The target is ribosomal RNA large subunit methyltransferase E from the Parcubacteria group, possibly a single domain of it. Its site spans strands, adjoining loops and a helix, and the binder is an 80-residue minibinder.

Target: MSYIMHDHYFKKAKDEGYRARSAYKLKMIQEKLHLVHAKDRILDLGAAPGSWMQVVLEYIGPQGSVVGIDLETIEPLHDPRAEVMIGDVCDATIQDMIVSCGPYQVVVSDMAPKTTGSKITDQARSLALVEQVFHLADRCLNKNGSVCAKIFEGQDVQAFVKSISHSYAKVALFKPKASRGESFETYIIAQKKKL

Starting binder: MAGLFIRRGRLGAKKDDPERERMLRELQKEVLRLLRETKDRKELERRIKEAIRRLKRKYPGVPISDKVNFHGPIVVIRLL

All structures and outcomes here come from prediction, not from the lab. Each variant is compared with the reference, the best design so far, which begins as the starting binder.

## Variant 1: position 7

Replacing R with Y at binder position 7 sends computed binding sharply down. In the binder's first strand, R7 forms a salt bridge with target E83, despite lying near the positive R41. Tyrosine cannot supply that charge, and the variant has no reliable placement.

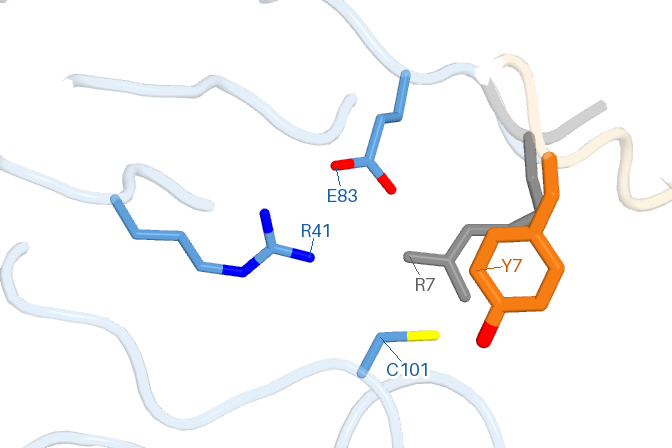
R to Y at position 7 beside target R41 and E83, with the old side chain gray, the new one orange and target residues blue. In every panel, a dashed line is a polar contact in that particular model; the description keeps to bonds found in a majority of the models.

## Variant 2: position 5

With F to M at position 5, computed binding goes down steeply. On the same strand, F5 packs against target E83, V84, M85, M97 and C101. The new pose is uncertain, but flexible methionine probably fills this patch less well than a flat ring.

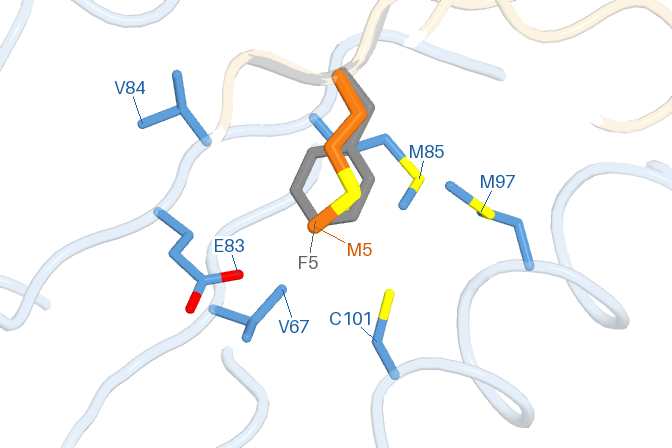
F to M at position 5, with target M85, M97 and C101.

## Variant 3: position 76

V to F at position 76 brings a large fall in computed binding. V76, in the binder's third strand, only grazes target M97. A bulky ring may crowd the interface or the binder's own fold, though no dependable pose shows which.

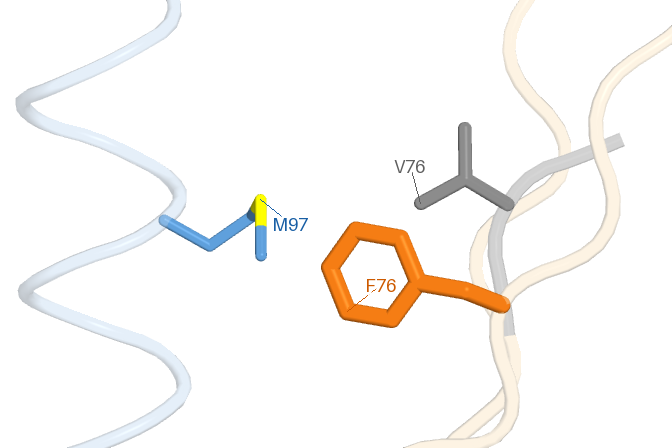
V to F at position 76 near target M97.

## Variant 4: positions 6 and 7

I to V at position 6 and R to K at position 7 together take computed binding down. I6 brushes target E83 and V84, while R7 pairs with E83. Lysine keeps the charge but lacks arginine's broad hydrogen-bonding group. The placement becomes uncertain, and either replacement could be responsible.

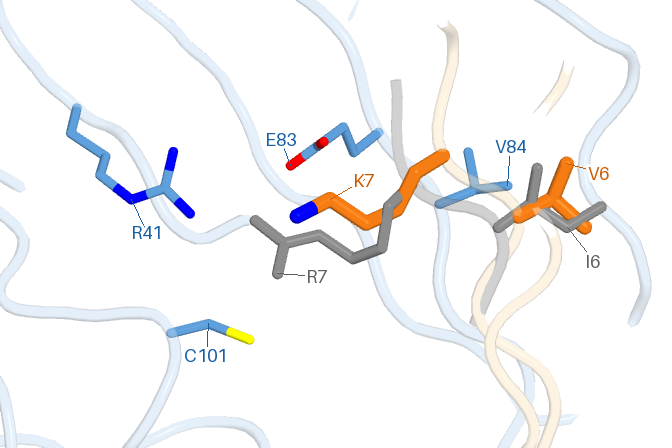
I to V at position 6 and R to K at position 7, with target R41, E83 and V84.

## Variant 5: position 5

Computed binding goes far down with F to R at position 5, and no clear pose emerges. Arginine brings a charge to the largely nonpolar patch around target M85, M97 and C101. Like methionine, it also lacks the ring that seems to fit there.

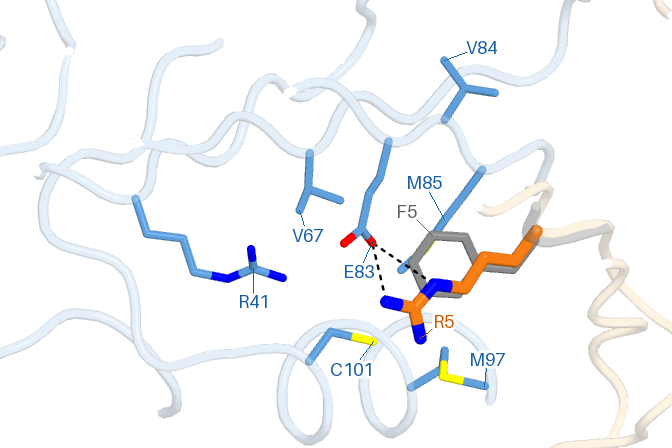
F to R at position 5, with target E83, M85, M97 and C101.

## Variant 6: position 8

R to D at position 8 lowers computed binding. R8 lies against target P80 and E83 and hydrogen-bonds to the A82 backbone, while its own backbone bonds to E83. Short, negative aspartate cannot donate such a side-chain bond and may be repelled by nearby acids. Its position is unresolved.

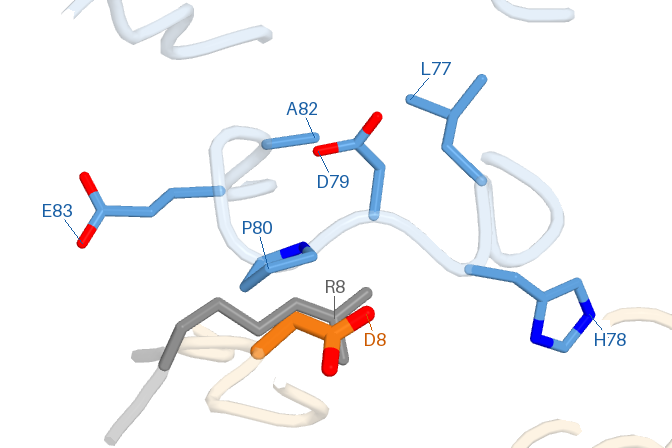
R to D at position 8, with target P80, A82 and E83.

## Variant 7: position 7

After R to M at position 7, computed binding goes down heavily. Methionine is long but neutral, and the model cannot settle on a pose. As with tyrosine, losing the salt bridge to target E83 is a likely cause.

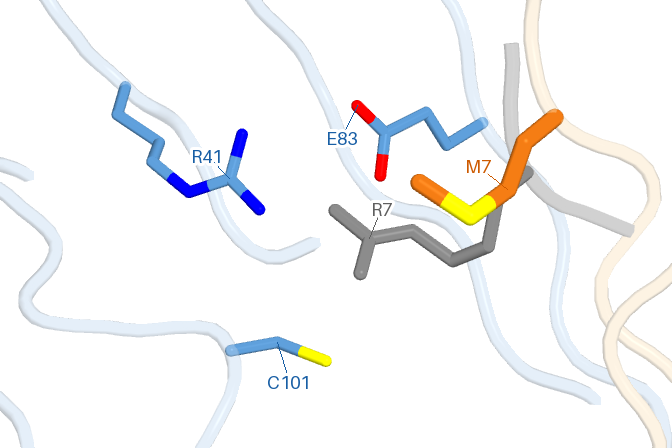
R to M at position 7 near target R41 and E83.

## Variant 8: position 74

I to A at position 74 pulls computed binding a long way down. From the third strand, I74 rests on T93, I94 and M97 of the target helix. Alanine is probably too small to cover this surface, and the docking becomes uncertain.

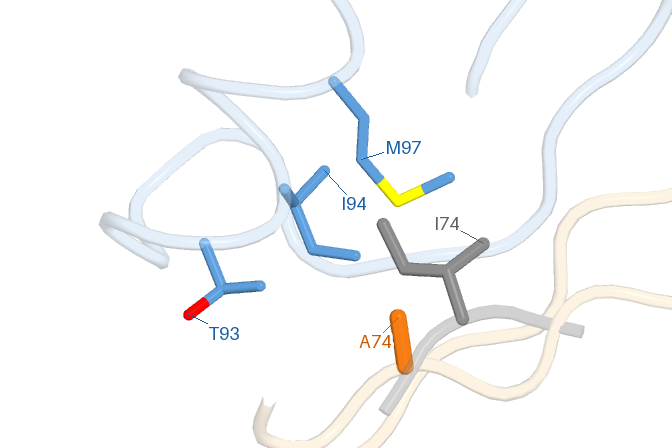
I to A at position 74, with target T93, I94 and M97.

## Variant 9: position 71

With H to F at position 71, computed binding goes up, and this variant becomes the reference. In the second strand, H71 packs only on target M97, whereas F71 also reaches T93 and D96. The larger, less polar ring seems to cover the helix better. Binder R8 also gains a hydrogen bond to the target L77 backbone.

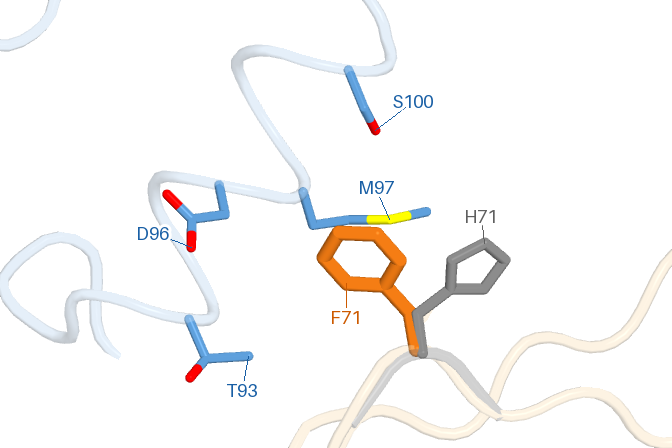
H to F at position 71, with target T93, D96 and M97.

## Variant 10: position 21

E to A at position 21 raises computed binding, so A21 joins F71 in the reference. Both side chains pack on target H78 from the binder's first helix, so the contacts do not explain the gain. Removing a negative charge near target E75 and D79 may help.

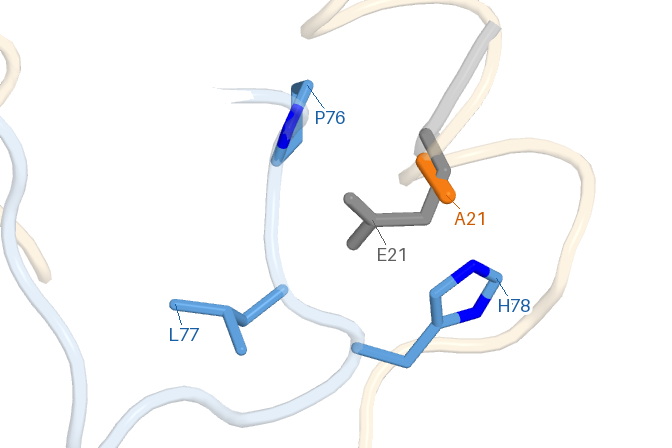
E to A at position 21 beside target H78.

## Variant 11: positions 21 and 74

Computed binding goes up with A to Y at position 21 plus I to V at position 74, and both are carried forward. Where A21 touches only target H78, Y21 lies along P76, L77 and H78 and hydrogen-bonds to E75 and the P76 backbone. V74 keeps I94 but gives up T93 and M97.

Elsewhere, binder Q28 gains packing on P76, R8 leaves P80, and I6 loses a backbone bond to V84. Tyrosine's wider contact is a plausible source of the gain, but neither replacement is tested alone.

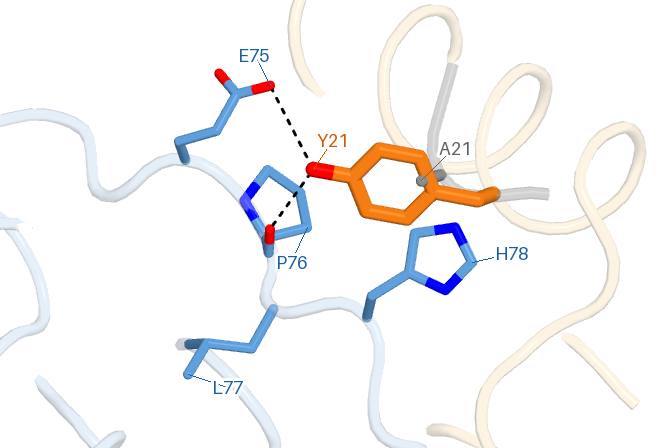
A to Y at position 21, with target E75, P76, L77 and H78.

## Variant 12: positions 11 and 15

L to V at position 11 with K to S at position 15 leaves computed binding about level, and the reference stays. Both sit in a binder loop. Neither L11 nor V11 holds a steady target contact. K15 skims target P80 and S15 skims H78 and P80, so little seems to be at stake.

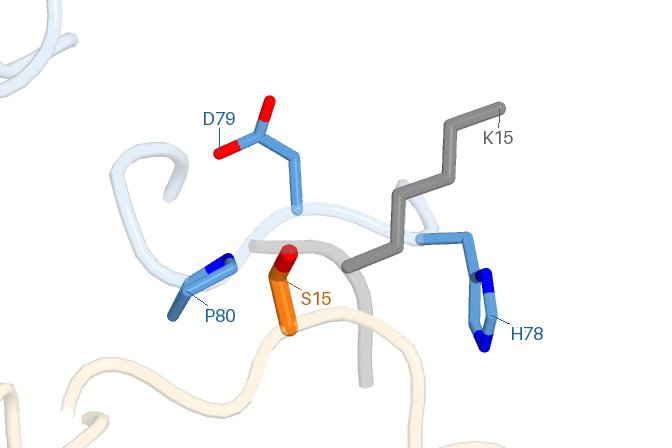
K to S at position 15 near target H78 and P80.

## Variant 13: positions 5 and 21

Pairing F to Y at position 5 with Y to A at position 21 drives computed binding sharply down. Y5 hydrogen-bonds to target E83 and keeps most of the F5 packing, apart from V84. A21 retains only H78, losing tyrosine's hydrogen bonds and wider packing.

Binder R7 loses its salt bridge to E83, and R8 its bonds to the L77 and D79 backbones. New contacts from I6 to V84 and a K15 salt bridge to D79 apparently do not compensate. The cost cannot be divided between the replacements.

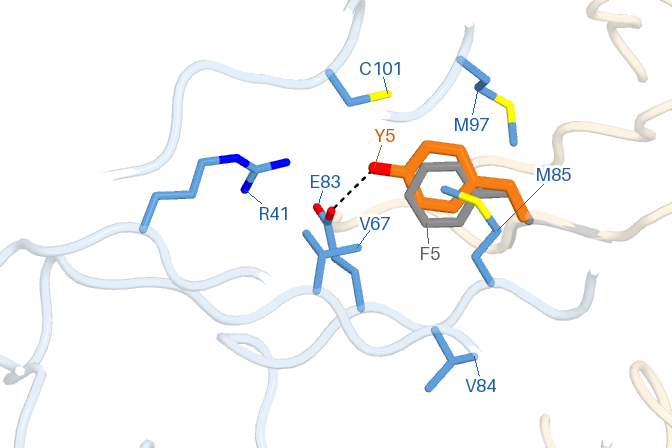
F to Y at position 5, with target E83, V84, M85, M97 and C101.

## Variant 14: position 16

For D to G at position 16, computed binding goes down by a wide margin. D16, in the binder loop, packs on target H78, while G16 makes a backbone hydrogen bond there instead. Binder K15 gains contacts with D79 and P80, including a salt bridge, but Y21 loses its bond to the P76 backbone. These shifts hardly explain so large a fall, though glycine may loosen the loop.

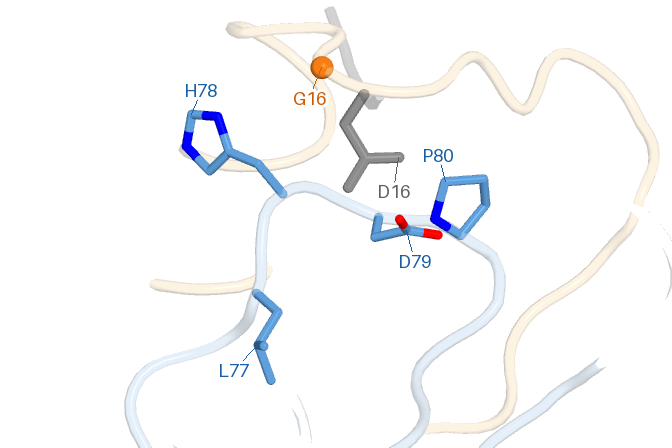
D to G at position 16 beside target H78 and D79.

## Variant 15: position 32

L to D at position 32 takes computed binding steeply down, with no trustworthy pose. L32 packs on target I86 from the first helix. Aspartate presumably swaps this hydrophobic contact for a charge that is costly to bury.

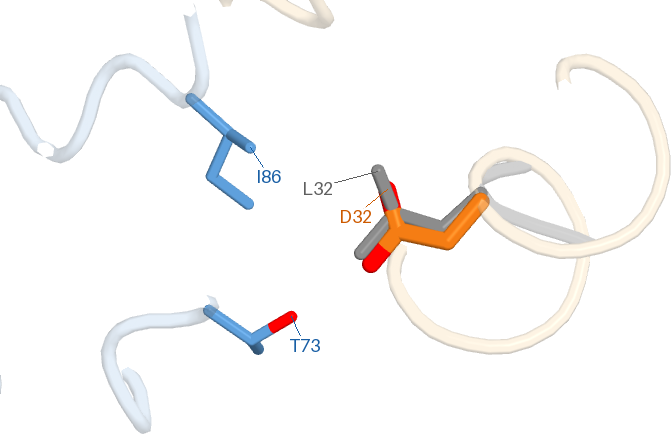
L to D at position 32, laid onto the earlier design's pose, with target T73 and I86.

## What the target wants

The best design is variant 11, which carries Y21, F71 and V74. Its predicted binding is far above the start's, and its interface is modelled with confidence.

Final binder: MAGLFIRRGRLGAKKDDPERYRMLRELQKEVLRLLRETKDRKELERRIKEAIRRLKRKYPGVPISDKVNFFGPVVVIRLL

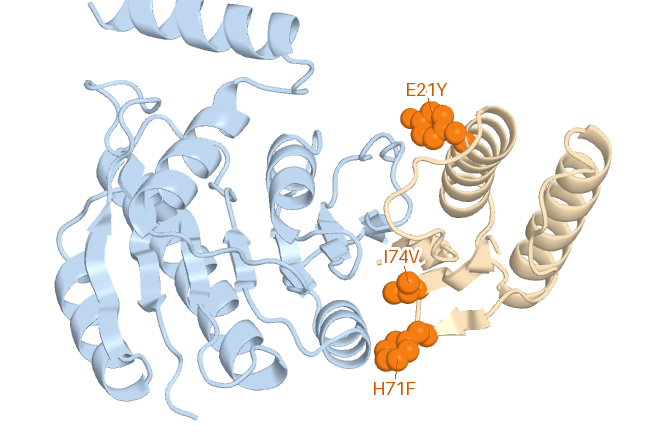
The final complex, with the target pale blue, the binder pale orange and side chains that differ from the start as orange spheres.

The predictions favor a first strand that bonds to the target I86 backbone through binder L4 and places phenylalanine at position 5 against M85, M97 and C101. They favor arginine at position 7 for target E83, and at position 8 for the backbone of L77, D79 and A82.

Against the target helix, they favor phenylalanine at binder position 71 and a branched hydrophobic residue at 74, with valine tested only alongside Y21. That tyrosine appears to suit the target loop from E75 to H78, and leucine at binder position 32 suits target I86.

The predictions argue against methionine or arginine at binder position 5, a neutral residue at 7, aspartate at 8 or 32, glycine at 16, alanine at 74 and phenylalanine at 76. Positions 11 and 15 appear more tolerant.